The starting design is a 119-residue nanobody (VHH) against a DUF3081 domain-containing protein from Gammaproteobacteria. Nothing here was measured: all structures and binding effects are computational predictions.

Target sequence: MEKEHKIDVKQALRVFDKATREGEKRDDGWHYRGLTCSTDFDGYTVFISDGRAQLTVFFHNKYTVDYGNPLELQEFVDLLAKIDRADS

Starting design: EVQLLESGGGEVQPGGSLRLSCAASGFTVDSYPMSWYRQAPGKQREWVSHISRMGNTVYAESVKGRFTISRDNAKNTLYLQMSSLRAEDTAVYYCARLIFDDDRPSYVWGQGTLVTVKP

Structure prediction before any mutation:
């Protein structure tokens, strides 16, 4: 189950970096192009969500993702790819 | 009110086993991602294990193969089964609920339970 969706962790982390540089900082994290991005208290765990899917990235590129259905996951994956390819 | 209460810590010999429990109130354990963290004296709190809302599990490399995170929805309790314990595992262990509601990301922490692995 967890490996069948194939989150590109390096891509997700590039998107996170863009969000922290260009996004709007709010209480719940950086808001950027439909994403909310944040870290835990020590900065090692990264959280990325589009409001429906929730990606959590841990040390050594380990991750989990929560979603309601396969379409929500696919839309989230597509959004990450779109943002990654967009010029800053 | 949302509360987390850890238990099951204690002293153990190297190679021993313990099961930590985290009793939850104010929410159901399968509705949020949950984690275990630990903090050894003089060190920063470090991530140990995580279970996603959907039940997927991940582990820090230092504990993989020795620790198992699980939950029992009927008892509304998160567990950390620890085996092959080492002196380096000595720490206060905390369970945490991770919140991604529309106001702010945050953690709800328990008070911690001490695990001491004798040298």
């Amino acid at each position: 189950m967890e490996k069948e969706h194939k989150i590109d962790v390096k891509q997700a982390l590039r998107v996170f970096d863009k969000a922290t540089r260009e996004g709007e900082k709010r209480d719940d994290g950086w808001h950027y192009r439909g994403l909310t991005c944040s870290t835990d208290f020590d900065g090692y765990t990264v959280f990325i969500s589009d409001g429906r899917a929730q990606l959590t990235v841990f040390f050594h590129n380990k991750y989990t993702v929560d979603y309601g259905n396969p379409l929500e996951l696919q839309e989230f994956v597509d959004l990450l790819a779109k943002i990654d390819r967009a010029d800053s | 009110e949302v509360q987390l209460l850890e238990s099951g810590g204690g002293e153990v010999q190297p190679g021993g086993s313990l099961r930590l429990s985290c009793a939850a109130s104010g929410f159901t354990v399968d509705s949020y991602p949950m984690s275990w963290y630990r903090q050894a004296p003089g060190k920063q709190r470090e991530w140990v294990s995580h279970i996603s809302r959907m039940g997927n599990t991940v582990y820090a490399e230092s504990v993989k193969g020795r620790f198992t995170i699980s939950r029992d929805n009927a008892k509304n309790t998160l567990y950390l089964q620890m085996s092959s314990l080492r002196a380096e595992d000595t720490a206060v262990y905390y369970c945490a609920r991770l919140i991604f509601d529309d106001d702010r990301p945050s953690y709800v922490w328990g008070q911690g339970t001490l695990v001491t692995v004798k040298p």

Numbering runs sequentially along each chain, without an antibody scheme. The nanobody lies across the target's strands. Its CDR2 covers target F58 and T64 and hydrogen-bonds to K62 and D66, while CDR3 rests on target D28, S38, F47 and Q54. Binder R45, Y107 and W109 gather around target F41.

Each variant is built on the best design so far, called the parent sequence.

## L98F and Y107H

In CDR3, L98 rests on target F47 and Y107 on target F41. With both mutations in place, the binder is predicted to bind far worse. No reliable pose emerges. A bulkier residue 98 may crowd target F47, but the two effects cannot be separated.

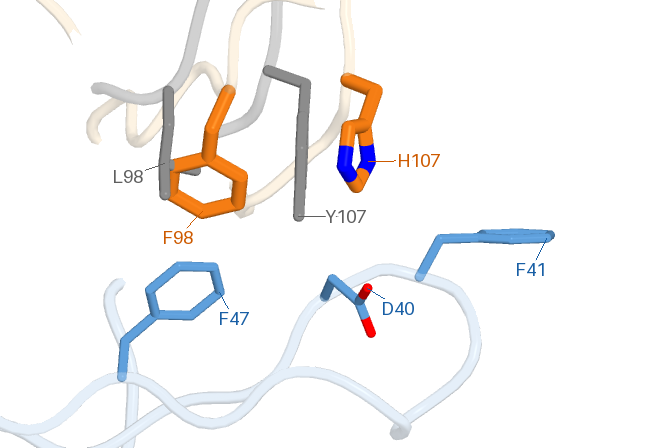
L98F and Y107H near target D40, F41 and F47, with old side chains gray, new ones orange and target residues blue. Here and below, any dashes link polar atoms that lie close in one sampled model; some don't hold up in repeat predictions, and the text doesn't count them.

## D30S and D103P

D30 in CDR1 has no lasting target contact, and D103 in CDR3 grazes target D27 and D28. Set against the parent sequence, this variant is a stronger predicted binder, and both mutations are kept. P103 forms a backbone-to-backbone hydrogen bond with target D28. Removing a negative charge beside two aspartates plausibly helps, though D30S may also contribute.

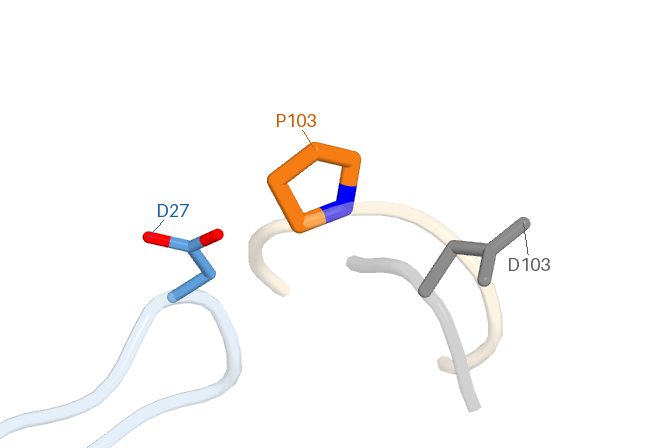
D103P beside target D27, with the old binder laid onto the new pose.

## S35W

S35 in CDR1 lightly brushes target F58. When S35W is introduced, the modelled complex is far weaker. The binder has no dependable placement, perhaps because an indole cannot fit the space serine occupies.

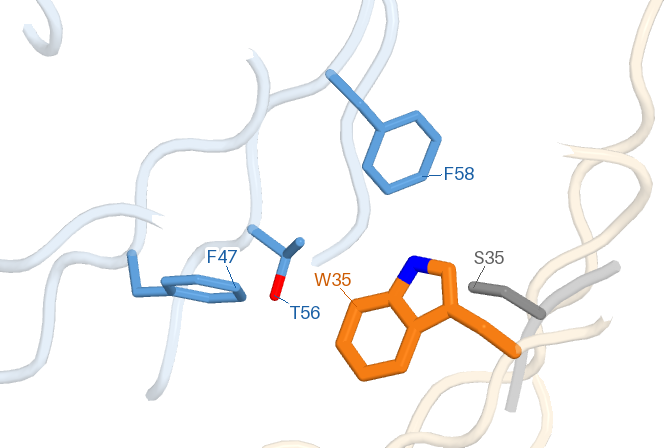
S35W with target F47, T56 and F58.

## F100M and R104D

In CDR3, F100 lies against target F47 and Q54, while R104 skims target D27, D28 and T39. The predicted verdict is a severely impaired binder. Its pose is uncertain. Losing the aromatic ring could be responsible, as could adding an acid near the target's acidic loop.

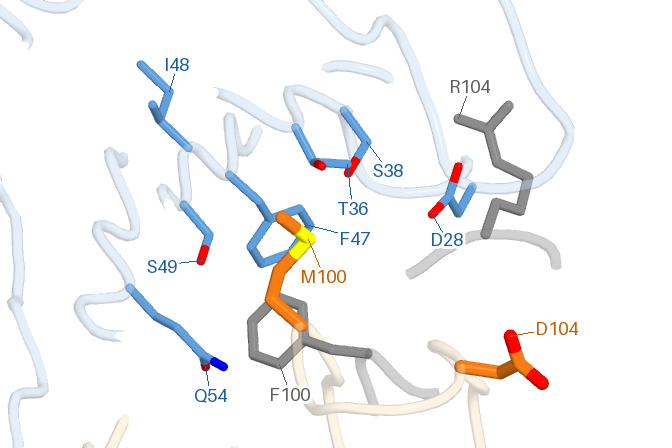
F100M and R104D with target D28, S38, F47 and Q54.

## R53Y

R53 in CDR2 sits against target D66 and shares a backbone hydrogen bond with it. Between R53Y and the parent sequence, predicted binding heavily favors the parent. No clear pose is found, and the rigid ring may fit poorly where a flexible, positive side chain suits the aspartate.

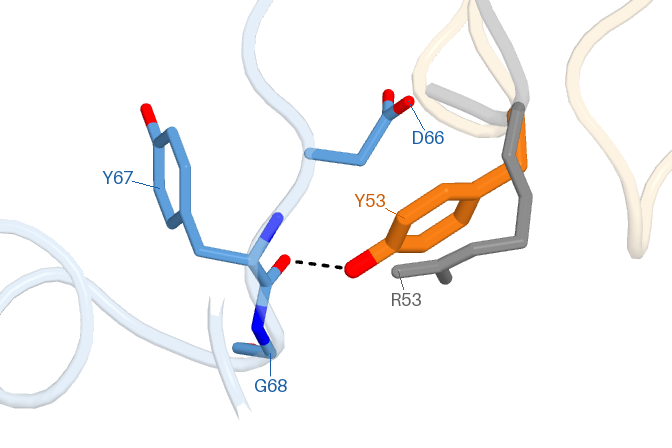
R53Y beside target D66, Y67 and G68.

## V58I and Y107R

Binder V58 in CDR2 contacts target F58 and T64, and Y107 now leans on target D40 and F47. If both mutations are introduced, binding is expected to weaken. I58 additionally reaches target K62 and Y63. Target D40 gains a salt bridge to R107 and a hydrogen bond to binder Y37, while binder P105 leaves target F47 for D28. Reduced packing on F47 may outweigh the gains.

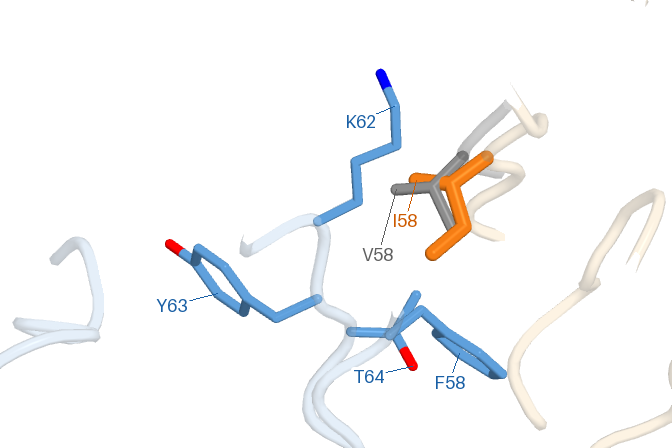
V58I against target F58, K62, Y63 and T64.

## R53K and R104G

R53 engages target D66, whereas R104 only grazes target D27, D28 and T39. With R53K and R104G in place, the binder is predicted to bind better, and this becomes the parent sequence. K53 preserves the charge, packing and backbone hydrogen bond at target D66, and G104 just brushes target D28. The contacts do not explain the gain, though glycine might ease the turn after P103.

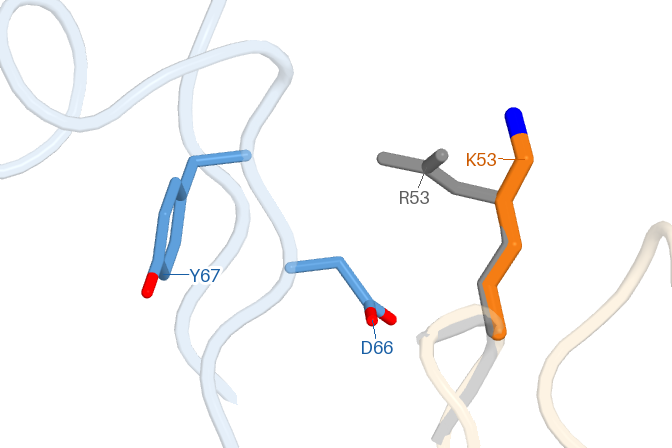
R53K beside target D66 and Y67.

## P33T and M54S

P33 in CDR1 has a glancing contact with target D66. M54 in CDR2 covers target D66 and Y67, with a backbone hydrogen bond to D66. Compared with the parent sequence, the variant is a far weaker predicted binder. It lacks a convincing pose, possibly through lost methionine packing or a reshaped CDR1.

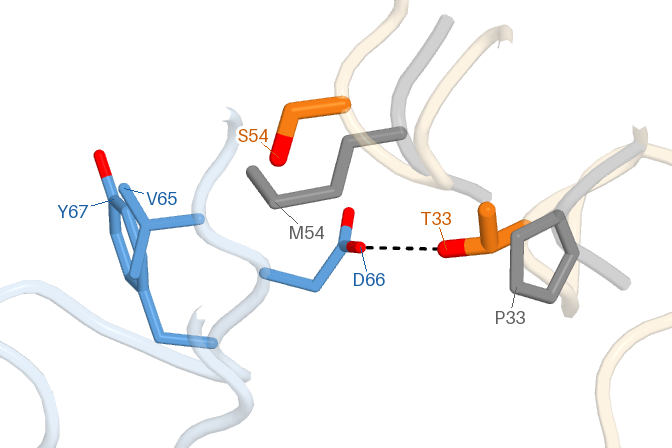
P33T and M54S near target V65, D66 and Y67.

## M54D and F100P

M54 holds CDR2 against target D66 and Y67, and F100 meets target F47 and Q54. When both are mutated, the computed complex is much weaker. No placement is reliable. Aspartate could repel target D66, while proline removes the aromatic ring and constrains the CDR3 backbone.

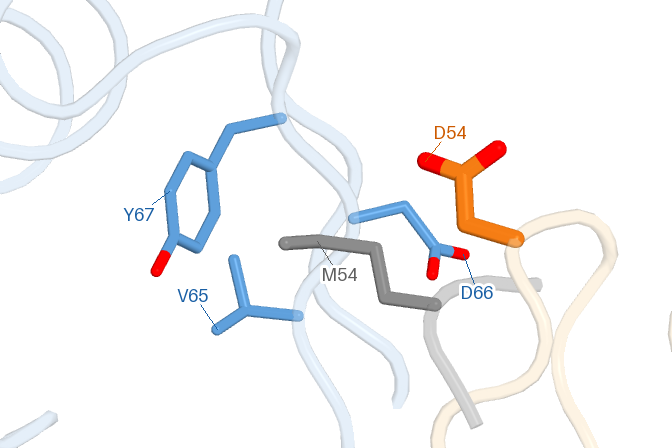
M54D near target V65, D66 and Y67.

## S52W

S52 in CDR2 touches target T64 and hydrogen-bonds to target D66. The computed verdict is a greatly impaired binder. The pose is unresolved. Tryptophan removes the hydroxyl and probably pushes CDR2 off the strand.

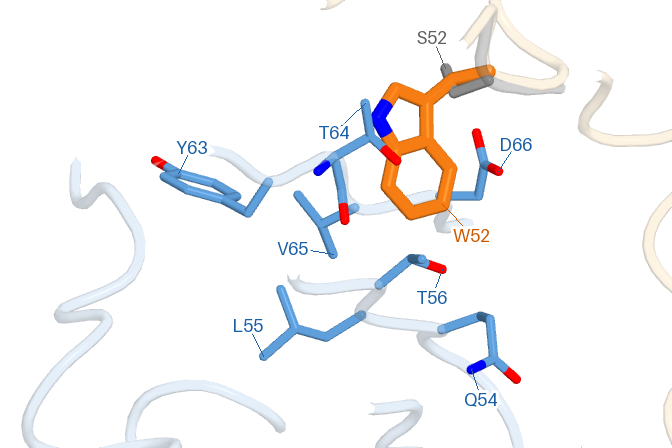
S52W laid onto the earlier design's pose, near target T56, T64 and D66.

## F100M and Y107T

F100 contacts target F47 and Q54, and Y107 here meets target D40 and F41. In predicted binding, the parent sequence has a large advantage over this variant. No trustworthy pose results. Both mutations remove aromatic surface from CDR3, and either could account for the loss.

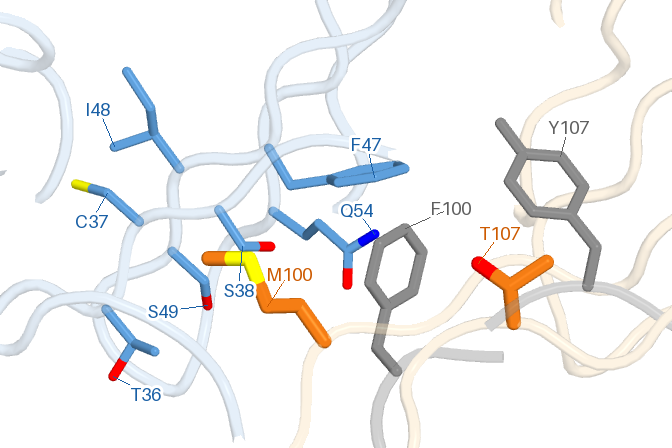
F100M and Y107T with target S38, F47 and Q54.

## N56Y and F100L

N56 in CDR2 skims target T64 and V65, while F100 rests on target F47 and Q54. If this pair is introduced, binding is predicted to weaken. Y56 reaches target M1, E4 and T64, and L100 retains both of phenylalanine's partners. Leucine may fill the site less well, although the tyrosine could carry its own cost.

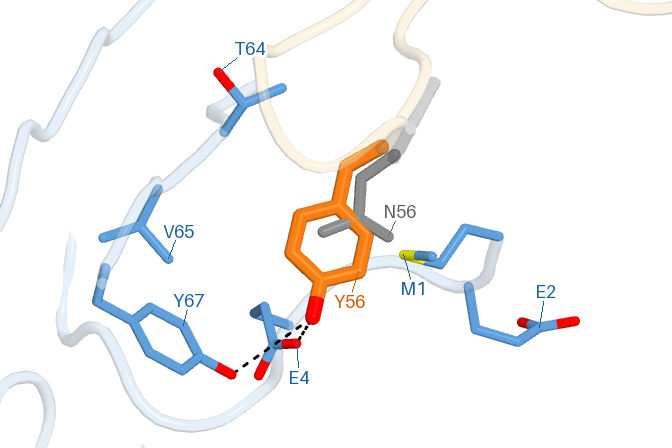
N56Y with target M1, E4, T64 and V65.

## P105A

P105 in CDR3 nestles against target S38 and F47. With P105A in place, the binder is expected to bind far worse. A105 keeps the F47 contact but loses S38. The proline ring likely supplies both packing and loop rigidity.

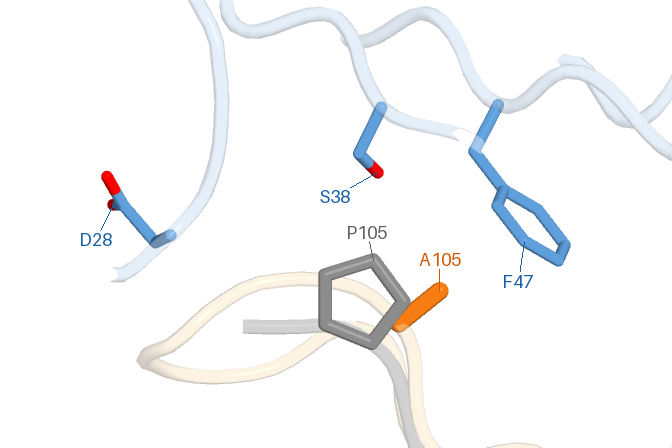
P105A near target D28, S38 and F47.

## I99S

I99 in CDR3 makes no persistent contact with the target. Set against the parent sequence, I99S is a far stronger predicted binder and is carried forward. S99 has no persistent contact either, so the effect seems indirect. A small polar residue may help the loop present its neighbors L98 and F100.

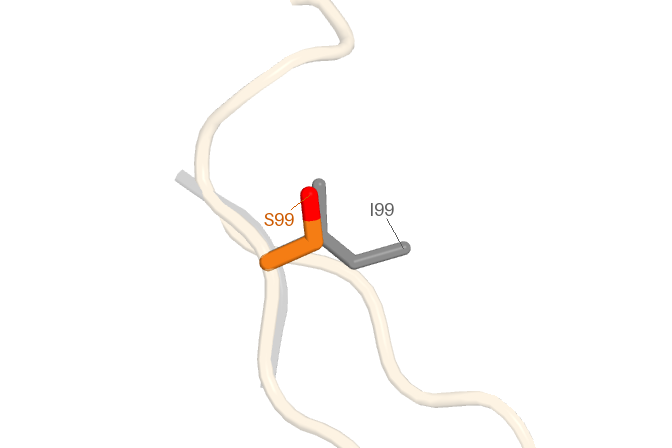
I99S, with no target residue close enough to be drawn.

## Y59M and Y107D

Y59 in CDR2 has a backbone hydrogen bond with target K62, and Y107 lies on target D40. When both mutations are introduced, the modelled complex is far weaker. It has no well-defined pose. Repulsion between D107 and target D40 is plausible, but Y59M is not tested alone.

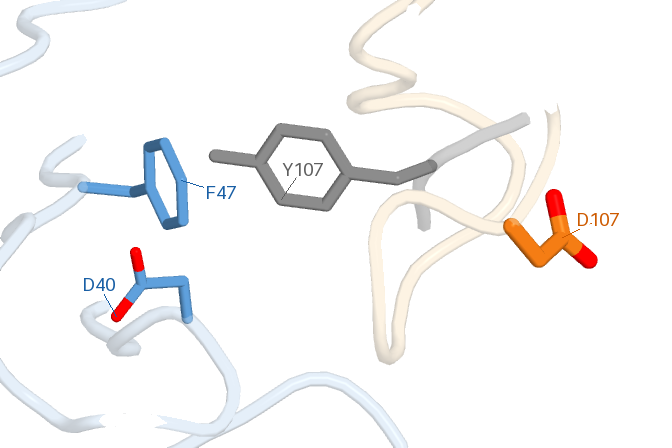
Y107D laid onto the earlier design's pose, near target D40 and F47.

## N56T and F100R

N56 brushes target H5, T64 and V65, and F100 sits on target F47 and Q54. The predicted verdict is a much poorer binder. T56 settles against target T64. R100 contacts target T36 and Q54 and hydrogen-bonds to S38, but leaves F47. These polar contacts probably cannot replace aromatic packing, though N56T may share the blame.

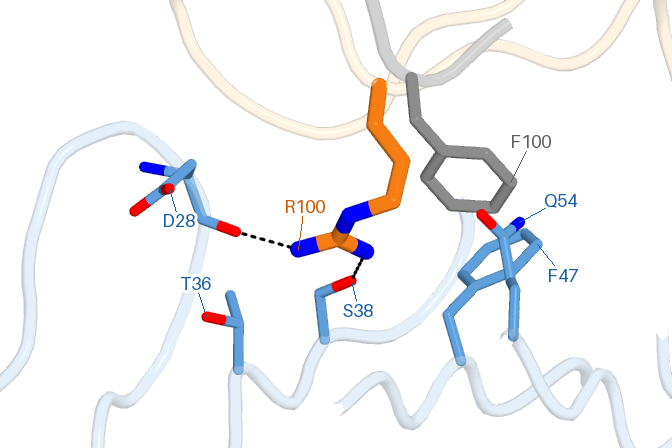
F100R among target T36, S38, F47 and Q54.

## The final design and what the target favors

The best design carries D30S, R53K, I99S, D103P and R104G. It has a confidently modelled interface and is predicted to bind far better than the start.

Final sequence: EVQLLESGGGEVQPGGSLRLSCAASGFTVSSYPMSWYRQAPGKQREWVSHISKMGNTVYAESVKGRFTISRDNAKNTLYLQMSSLRAEDTAVYYCARLSFDDPGPSYVWGQGTLVTVKP

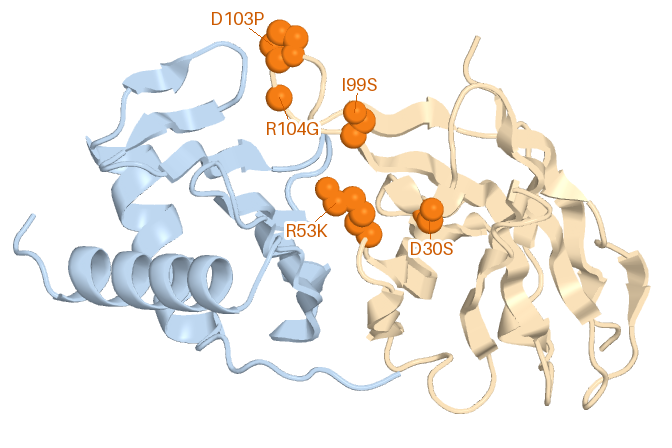
The final complex, with the target pale blue, the binder pale orange and side chains that differ from the start as orange spheres.

The predictions favor preserving two patches. In the first, binder W47, H50 and V58 cover target F58, while binder Y59 and E61 engage target K62 through a backbone hydrogen bond and a salt bridge. Near target D66 and Y67, the preferred binder residues are a small hydrogen-bonding serine at 52, a flexible positive side chain at 53 and methionine at 54.

In the second, CDR3 covers target F47 with leucine at 98, phenylalanine at 100 and proline at 105, while tyrosine at 107 lies on target D40. Serine at 99 is favored despite making no lasting contact. Proline at 103 and glycine at 104 appear to suit the target's acidic loop, although each is tested only with a second mutation.

The predictions disfavor large aromatics at binder positions 35, 52 and 53. Variants that add acids near target aspartates or replace F100 or Y107 also fare worse, always as paired mutations. Extra polar contacts do not rescue predicted binding in the variants that give up packing on target F47.